Reshaping a nanobody interface on a bacterial DUF1971 protein

The surface this nanobody covered on its target, a bacterial DUF1971 domain-containing protein, was a stretch of beta strands bordered by loops, with a mix of hydrophobic and polar side chains. All effects on binding were estimated from computed structures, and none has been tested in an experiment.

Target sequence: MNFERIPKEYTIKRSTAFFTPETVPKALLSLHNTAPGVYGQICVMNGTLSYYGFANKDDSHPELTRIIEAGSFTTTPPQYWHRVELSEDAIFNINFWSEPK

Starting nanobody: EVQLVESGGGLVQPGGSLTLSCAASGFNLSENFFAWYRQAPGKKRELVAGIEEDEDPFYMDSVKGRFTISRDNAKNSVYLQMNSLRAEDTAVYYCATMGPRRSGEKLLSGKFGLWGQGTLVTVSS

Modelled complex:
């Protein structure tokens, strides 16, 4: 599993609003993935966010766990199954990166 | 060189107003968030407000209704208008963003790549 690199030529195509536990779309809190060729960059402005990555959709235990603090980000590669958990004071947004047109 | 430079800090009376500026140099404001943070002596750095392209700004409850964040792409700057200032708003104010694109160096996680050095706001009689 290689999570590390958004390709050098990729650009941000969309950014979400800032989410809190009260406003975050519930789909992000359950297992989901991004479209082919689309990287997610999860930027944490406040609190903490726990990122859990899964090798297979049906796995009960993550293969990857990351804790992201305020002032930090993590990335999720295309089509990778993951979910997140938020602290009560969490505030974050997501930038979506893909190939330039 | 790539940097953020805050300005506009100073001494102001309670109830007064101040405008902070965050000027970006070496890259263009675009497709990225900007956030204002503040740190009072002996306290943790805390988020104040954030702004995205095309989305409504975000404000922490302690500043809602008093502070307004905005951006001016022509001047390559982000602003924080602070009204109805209180003693508890005294802090060094920092702006932060991801910084310009640098592939390969952002493996799985990283810190926001660009922070200003800060501007001091003192609210005192």
């Amino acid at each position: 599993m290689n999570f590390e690199r958004i390709p050098k030529e990729y650009t941000i195509k969309r950014s979400t609003a800032f989410f809190t536990p009260e406003t975050v779309p519930k789909a992000l809190l359950s297992l989901h993935n991004t479209a082919p060729g689309v990287y997610g960059q999860i930027c944490v402005m406040n609190g903490t966010l726990s990122y859990y990555g899964f090798a297979n959709k049906d796995d009960s235990h993550p293969e990857l766990t990351r804790i992201i603090e305020a002032g930090s980000f993590t990335t999720t590669p295309p089509q990778y199954w993951h979910r997140v958990e938020l602290s009560e004071d969490a505030i974050f947004n997501i930038n979506f990166w893909s190939e330039p047109k | 060189e790539v940097q953020l430079v805050e300005s506009g800090g100073g001494l102001v009376q309670p109830g007064g107003s101040l405008t902070l500026s965050c000027a970006a140099s070496g890259f263009n404001l675009s497709e990225n968030f900007f956030a204002w943070y503040r740190q009072a002596p002996g306290k943790k750095r805390e988020l104040v407000a954030g702004i995205e392209e095309d989305e409504d700004p975000f404000y922490m409850d302690s500043v809602k209704g008093r502070f307004t964040i905005s951006r001016d792409n022509a001047k390559n700057s982000v602003y924080l208008q602070m009204n109805s200032l209180r003693a508890e708003d005294t802090a060094v104010y920092y702006c932060a963003t991801m910084g310009p694109r640098r592939s390969g160096e952002k493996l799985l996680s990283g810190k926001f790549g660009l922070w200003g050095q800060g501007t001091l706001v003192t609210v005192s009689s």

Numbering runs sequentially along each chain, without an antibody scheme. At the outset, CDR1, CDR2 and nearby framework residues lay over target Phe18, Met45 and Ile91, while CDR3 ran alongside target Gly71 to Thr75. At each step, a script applied substitutions to the current lead, meaning the best design so far.

Step 1 combined p.Phe58Asn in CDR2 with p.Gly104Tyr in CDR3. Phe58 had rested against target Phe18, Thr20 and Ile91, while Gly104 had no steady partner. The variant ranked far lower and was dropped. It could not be placed reliably on the target, so there were no new contacts to read. Swapping an aromatic ring for a small amide on a hydrophobic patch was a plausible cause, though the tyrosine may have contributed.

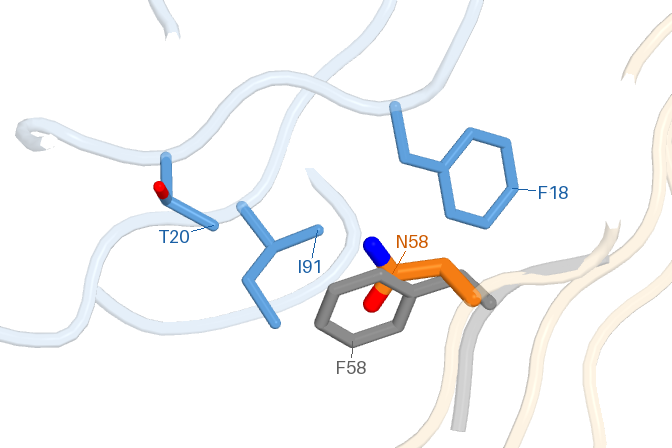
The p.Phe58Asn site, with the old side chain gray, the new one orange, and target Phe18, Thr20 and Ile91 blue. The close-ups each come from a single predicted structure, whose polar contacts are dashed; the text counts only contacts that most of the models share.

Step 2 brought p.Glu52Thr and p.Glu53Ile to CDR2 and p.Leu108Pro to CDR3. Glu52 had touched target Phe18 and hydrogen-bonded to Asn93, and Glu53 had no lasting contact. Leu108 had leaned on target Phe3 and Arg66 and paired with the backbone of Thr75. This design ranked far higher and became the current lead. Thr52 kept target Phe18, Ile53 reached Ile12, and the Pro108 backbone bonded to Thr74 and Thr75. Removing two carboxylates beside hydrophobic surface probably lowered the cost of shedding water, but no single substitution could be credited.

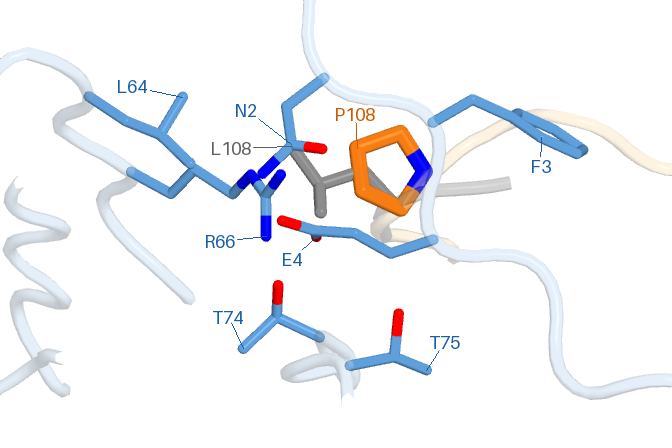
The p.Leu108Pro site with target Phe3, Arg66, Thr74 and Thr75.

Step 3 tried p.Glu105Tyr alone, at a CDR3 position that had only grazed target Arg5. The ranking hardly moved, and the glutamate stayed. The tyrosine lay against target Lys8 and Trp97, so extra contact did not automatically mean better predicted binding.

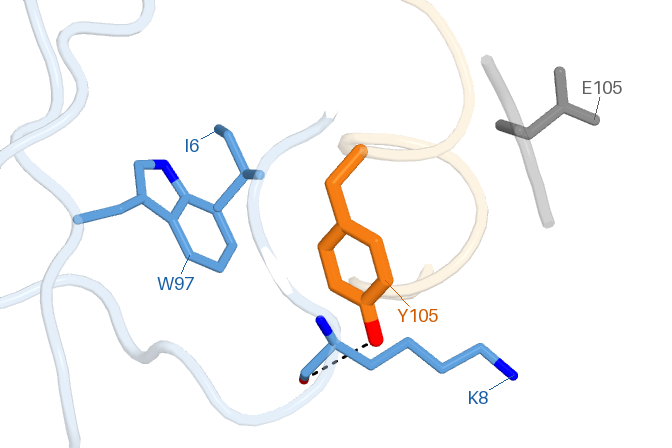
The p.Glu105Tyr site near target Ile6, Lys8 and Trp97, with the old binder laid onto the new pose.

In step 4, p.Glu31Gly in CDR1 came with p.Gly104Pro and p.Ser109Ile in CDR3. Glu31 had contacted target Ile12, Gly104 had brushed Arg5 and Lys8, and Ser109 had sat against Thr74. The set was predicted to impair binding and was discarded. Gly31 nearly lost target Ile12, Pro104 met Trp97, and Ile109 traded Thr74 for Arg66 and Ile68. A stiffer, bulkier CDR3 may have fitted less well.

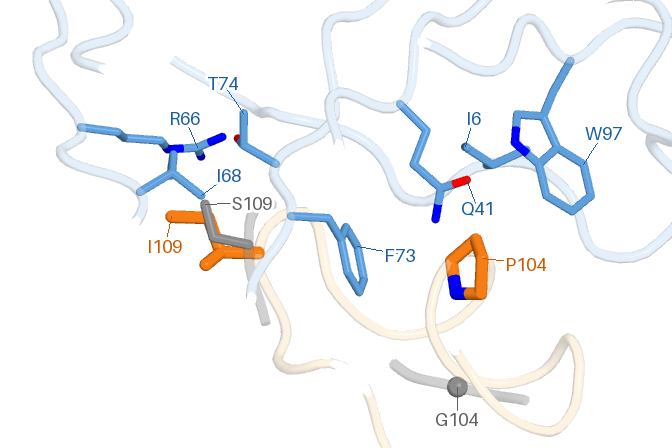
The p.Ser109Ile and p.Gly104Pro sites with target Arg66, Ile68, Thr74 and Trp97.

Step 5 paired p.Ser103Ile with p.Ser109Thr in CDR3, where Ser103 had no regular partner and Ser109 had touched target Thr74. Predicted binding was about the same, so neither was kept. Ile103 found no partner either, while Thr109 retained target Thr74 and added Arg66, as suited a conservative exchange.

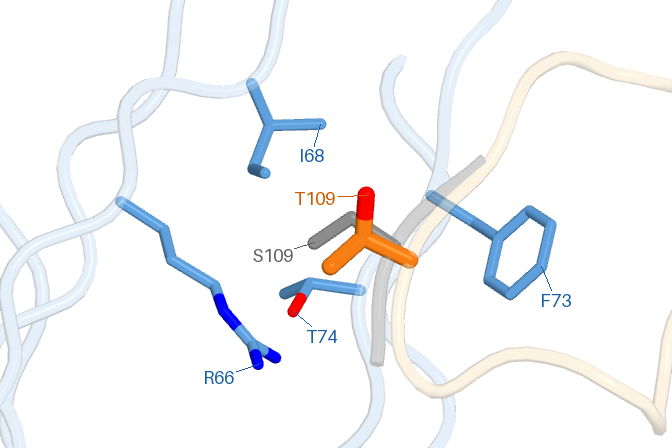
The p.Ser109Thr site with target Arg66, Ile68, Phe73 and Thr74.

Step 6 introduced p.Asp56Trp in CDR2 and p.Pro108Thr in CDR3. Asp56 had skimmed target Ala17 and Phe18, and Pro108 had bonded through its backbone to Thr74 and Thr75. The pair was expected to hurt and was set aside. Trp56 settled on target Ala17, and Thr108 still bonded to both threonines, so the contacts offered no clear explanation.

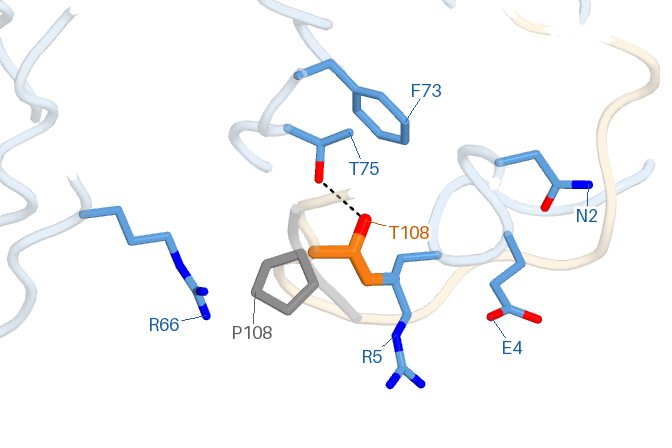
The p.Pro108Thr site with target Arg5, Arg66, Phe73 and Thr75.

Step 7 was p.Glu31Asp, shortening the CDR1 side chain that had rested on target Ile12. It ranked level with the current lead, which stayed. Asp31 scarcely reached Ile12, suggesting that this contact mattered little and that its loss had not driven the drop in step 4.

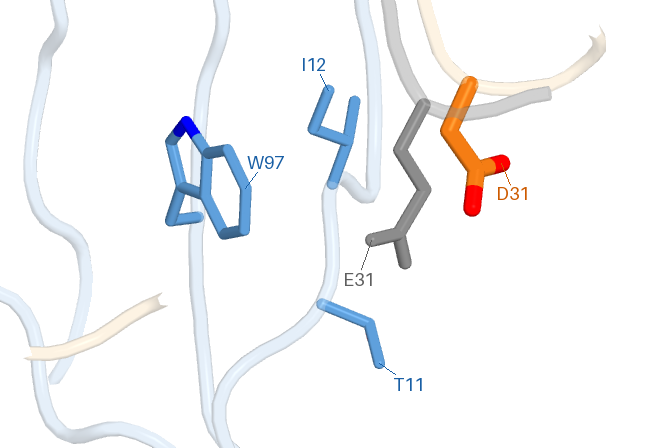
The p.Glu31Asp site with target Thr11, Ile12 and Trp97.

Step 8 combined p.Phe33Tyr in CDR1 with p.Asp54Lys and p.Phe58Leu in CDR2. Phe33 had covered target Cys43 and Met45, Asp54 had bonded to the Ser15 backbone, and Phe58 had spanned Phe18, Thr20 and Ile91. The variant ranked lower and was dropped. Tyr33 kept the same partners, but Lys54 lost the hydrogen bond and Leu58 lost target Thr20. Farther away, binder Pro108 let go of target Thr75. Any of these losses could have mattered.

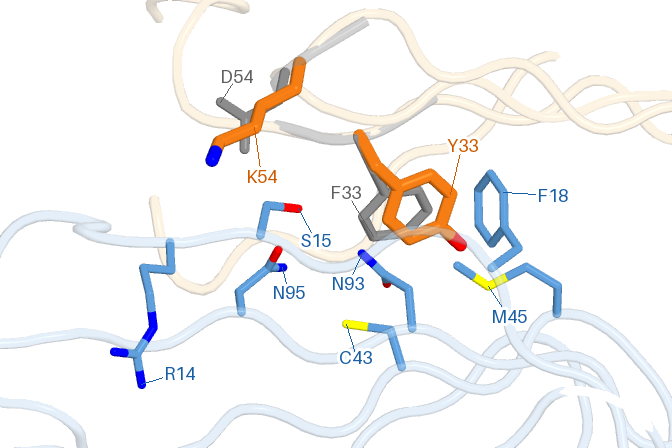
The p.Phe33Tyr and p.Asp54Lys sites with target Ser15, Phe18, Cys43 and Met45.

Step 9 put p.Ser103Phe and p.Pro108Glu into CDR3. Ser103 had been free of steady contact, and the Pro108 backbone had held target Thr74 and Thr75. No real change in binding was predicted, and the current lead stood. Phe103 only brushed target Lys8, while Glu108 kept backbone bonds to Thr75. Position 108 seemed to work mainly through its backbone, with no strict need for proline.

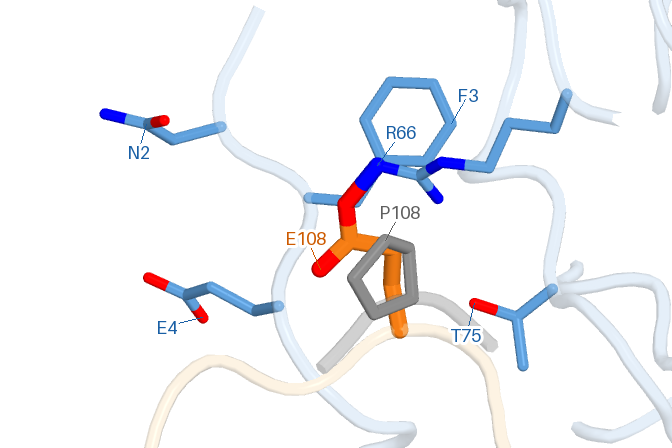
The p.Pro108Glu site with target Phe3, Glu4, Arg66 and Thr75.

Step 10 altered CDR2 with p.Gly50Glu and p.Ile53Phe. Gly50 had lain just within reach of target Phe18, and Ile53 against Ile12. The pair was predicted to impair binding severely and was rejected. No dependable model of the complex emerged. A glutamate may have forced bulk and charge into a tight hydrophobic space, although the larger ring at 53 could also have interfered.

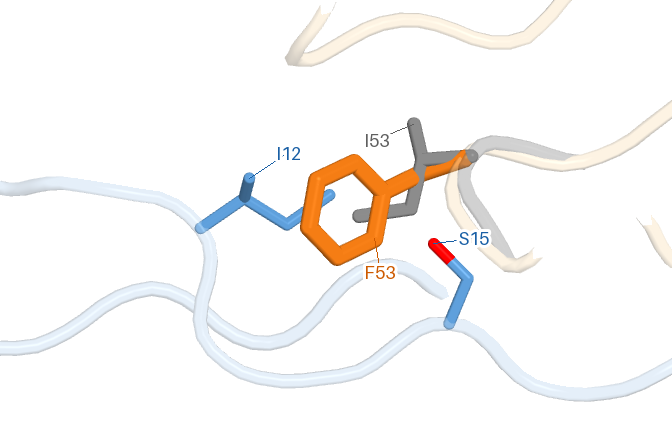
The p.Ile53Phe site with target Ile12 and Ser15.

Step 11 joined p.Ile51Tyr in CDR2 to p.Ser103Glu in CDR3. Ile51 had made marginal contact with target Phe18, and Ser103 none that lasted. The result ranked lower and was not kept, even though Glu103 formed a salt bridge with target Lys8. Tyr51 remained marginal. Since this isoleucine usually points into a nanobody's core, tyrosine may have disturbed the support for CDR2.

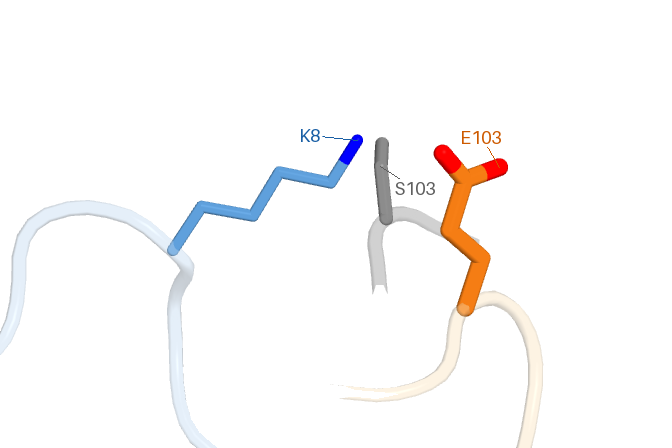
The p.Ser103Glu site with target Lys8.

Step 12 made p.Phe33Ile in CDR1 and p.Gly110Val in CDR3. Phe33 had lain on target Cys43 and Met45, and Gly110 had paired with the Phe73 backbone. Together they were predicted to improve binding, and both entered the current lead. Ile33 touched target Phe18, Cys43 and Asn93, while Val110 gave up the backbone bond and leaned on Arg66. Binder Pro108 also lost its backbone pairing with target Thr75. Better packing by the branched side chains may have outweighed those losses, though their effects were not separated.

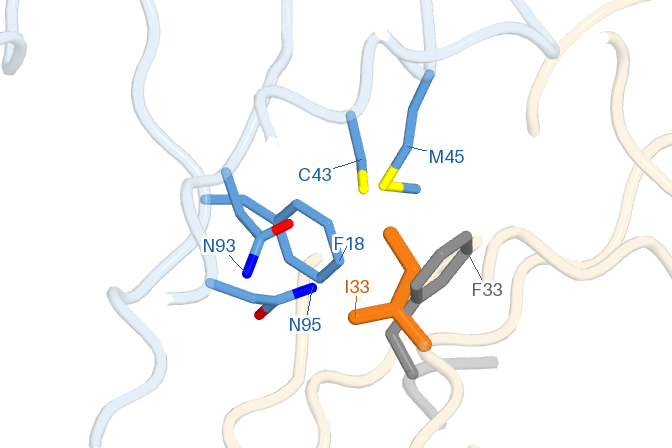
The p.Phe33Ile site with target Phe18, Cys43, Met45 and Asn93.

Step 13 tested p.Pro100Tyr alone, replacing a CDR3 proline that had come to rest on target Trp97. It ranked higher and was carried forward. Tyr100 itself only grazed target Phe73, but binder Arg101 gained hydrogen bonds to the backbone of target Lys8 and Tyr10, and binder Phe58 reached target Met45. The benefit was probably indirect, with the loop settling differently once freed from proline's constraint.

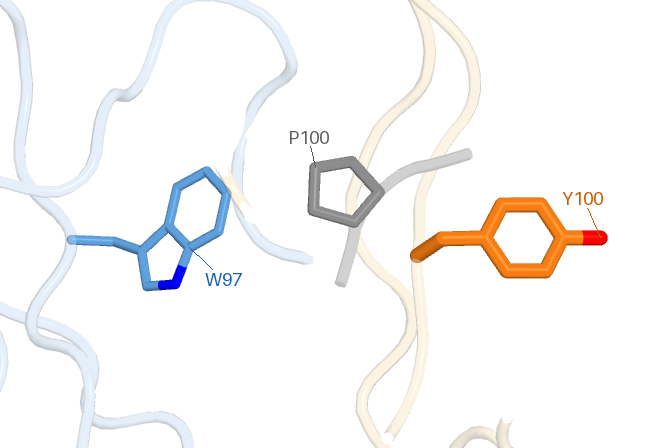
The p.Pro100Tyr site with target Trp97.

Step 14 combined p.Ile51Trp in CDR2 with p.Leu107His and p.Val110Tyr in CDR3. Ile51 had skimmed target Phe18, and Val110 had touched Arg66. Leu107 had nestled among target Ile6, Gln41, Phe73 and Trp97, also pairing with the Ile6 backbone. The trio was expected to hurt badly and was discarded. Trp51 stayed marginal, Tyr110 left target Arg66, and His107 merely brushed Arg5. Losing the leucine's largely hydrophobic seat was a likely contributor.

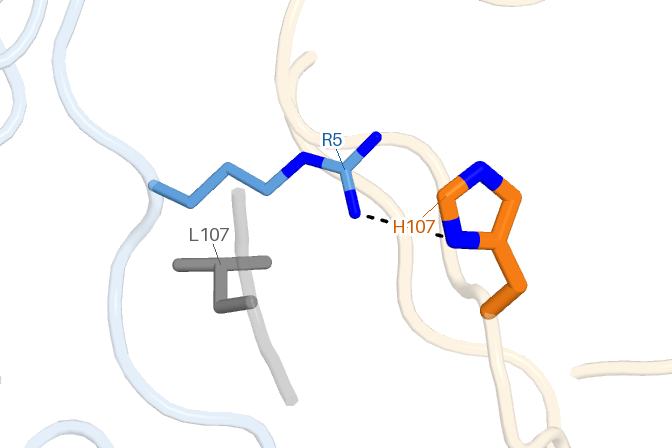
The p.Leu107His site near target Arg5, with the old binder laid onto the new pose.

Step 15 paired p.Phe58Thr in CDR2 with p.Lys111Leu in CDR3. Phe58 had covered target Phe18, Thr20, Met45 and Ile91, while Lys111 had lain against Phe73 and paired with its backbone. A lower ranking left the current lead in place. Thr58 reached only target Phe18, and Leu111 touched Phe73 without the hydrogen bond. Thinner hydrophobic cover and looser strand pairing were both plausible causes.

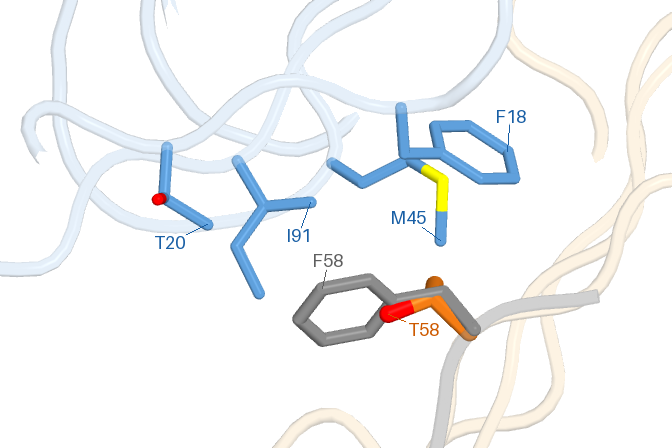
The p.Phe58Thr site with target Phe18, Thr20, Met45 and Ile91.

Step 16 made p.Leu107Asn alone, at the CDR3 residue seated among target Ile6, Gln41, Phe73 and Trp97. It was predicted to impair binding, so the leucine stayed. Asn107 lost those partners and the backbone bond to Ile6, and only grazed target Arg5. Asparagine is close to leucine in shape but polar, which suggested that this pocket preferred a hydrophobic occupant.

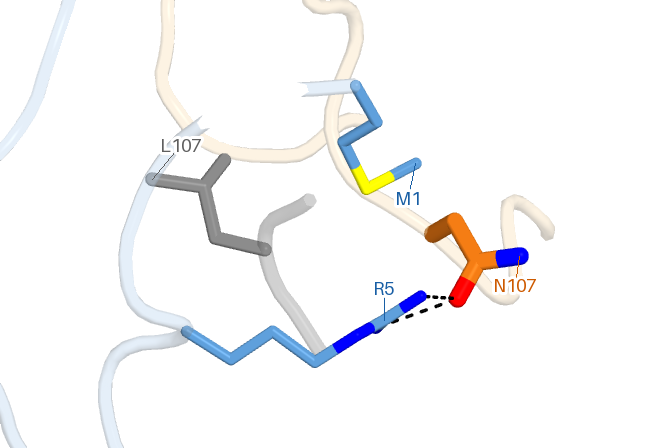
The p.Leu107Asn site near target Met1 and Arg5, with the old binder laid onto the new pose.

Step 17 was p.Arg101Gly in CDR3. The arginine had bonded to the backbone of target Lys8 and Tyr10 and rested on Trp97. This substitution was expected to hurt and was not adopted. Gly101 made no steady contact, and a new salt bridge from binder Glu105 to target Arg5 did not compensate. Arginine's reach and hydrogen-bond donors probably helped tether the loop, which glycine may also have loosened.

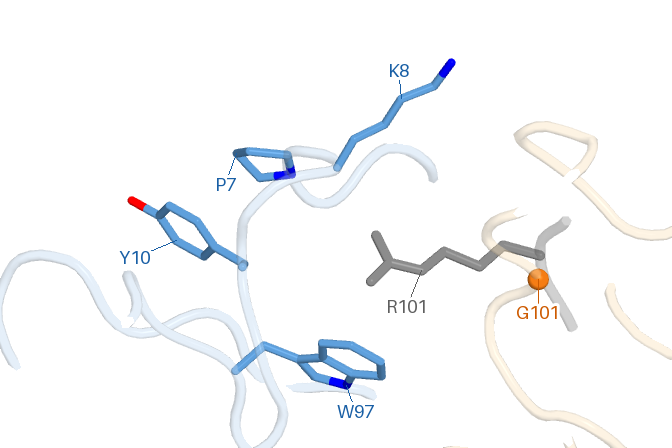
The p.Arg101Gly site with target Pro7, Lys8, Tyr10 and Trp97.

Step 18 brought together p.Phe58Leu in CDR2 and p.Gly99Arg and p.Leu107Asn in CDR3. Phe58 had covered the patch around target Phe18, Gly99 had brushed Phe73, and Leu107 had filled the pocket beside Trp97. The design ranked lower and was dropped. Leu58 kept target Phe18 and Ile91 but missed Thr20 and Met45, Arg99 added nothing, and Asn107 had no stable partner. Given step 16, the asparagine alone could have explained the decline.

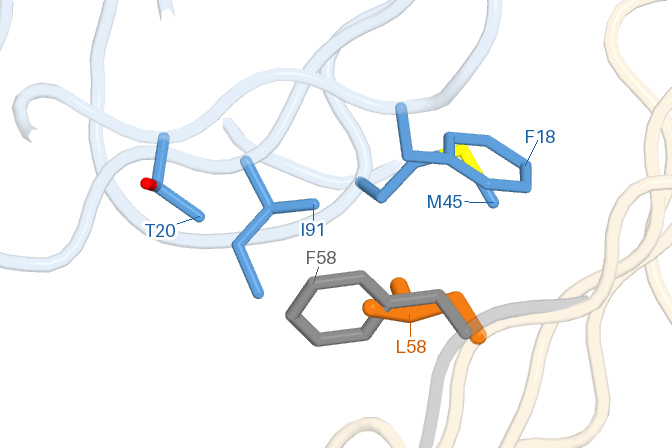
The p.Phe58Leu site with target Phe18, Thr20, Met45 and Ile91.

Step 19 placed p.Gly104Phe and p.Ser109Glu in CDR3. Gly104 had just reached target Lys8, while Ser109 had touched Phe3 and bonded through its backbone to Thr74 and Thr75. The pair was predicted to impair binding and was rejected. Phe104 lay against target Ile6, Gln41, Phe73 and Trp97, but Glu109 lost the backbone bonds, and binder Lys106 came away from target Arg5, Ile6 and Pro7. The ring may have crowded the pocket used by Leu107 and displaced the loop, though the glutamate could have shared the blame.

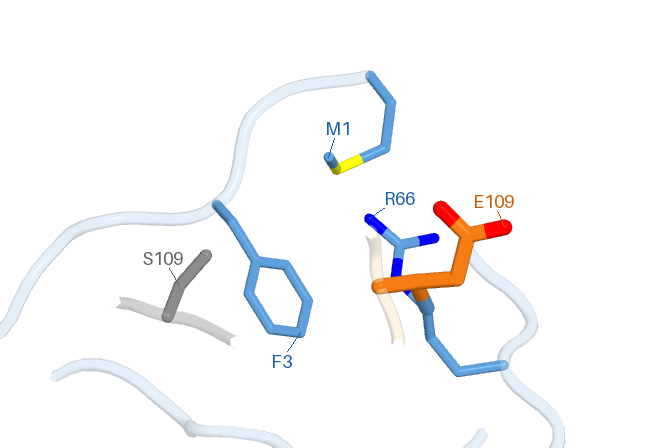
The p.Ser109Glu site near target Met1, Phe3 and Arg66, with the old binder laid onto the new pose.

The best design overall was the one from step 13, carrying p.Phe33Ile, p.Glu52Thr, p.Glu53Ile, p.Pro100Tyr, p.Leu108Pro and p.Gly110Val. It ranked far higher than the start, and its interface was predicted with confidence.

Final nanobody: EVQLVESGGGLVQPGGSLTLSCAASGFNLSENIFAWYRQAPGKKRELVAGITIDEDPFYMDSVKGRFTISRDNAKNSVYLQMNSLRAEDTAVYYCATMGYRRSGEKLPSVKFGLWGQGTLVTVSS

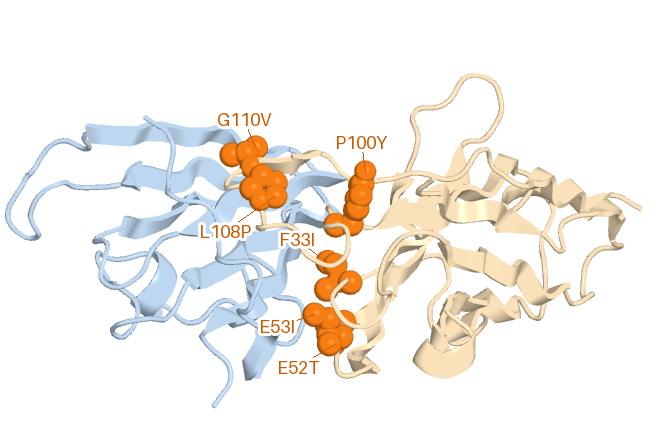
The whole final complex, with the target pale blue, the binder pale orange, and side chains that differ from the start as orange spheres.

The predictions favored hydrophobic cover over target Phe18, Cys43, Met45 and Ile91, supplied by binder Ile33, Ala35, Leu47, Phe58 and Met98, with Tyr37 bonding to the target's Met45 backbone. Phenylalanine at 58 reached more of this patch than leucine or threonine, and every design that replaced it ranked lower, although it was never changed alone. Nearby, a small neutral residue at 52 and an aliphatic one at 53 were part of the largest gain.

In CDR3, single substitutions gave the clearest evidence. They favored hydrophobic Leu107 in the pocket of target Ile6, Gln41, Phe73 and Trp97, Arg101 reaching the backbone of target Lys8 and Tyr10, and tyrosine over proline at 100. The best design also paired the backbone of binder Ser109, Lys111 and Gly113 with target Thr75, Phe73 and Gly71. Binder 108, 110 and 112 had done that job at the start, so the pairing survived a shift in register. Serine or threonine suited 109 when the two were compared.

The things to avoid, according to the predictions, were a polar residue at 107 and glycine at 101. Less certainly, because they came in combinations, the same went for charge at 50, large aromatics at 51, isoleucine or glutamate at 109, and replacing Gly104. New contacts from binder positions 103 to 105 never came with a predicted gain.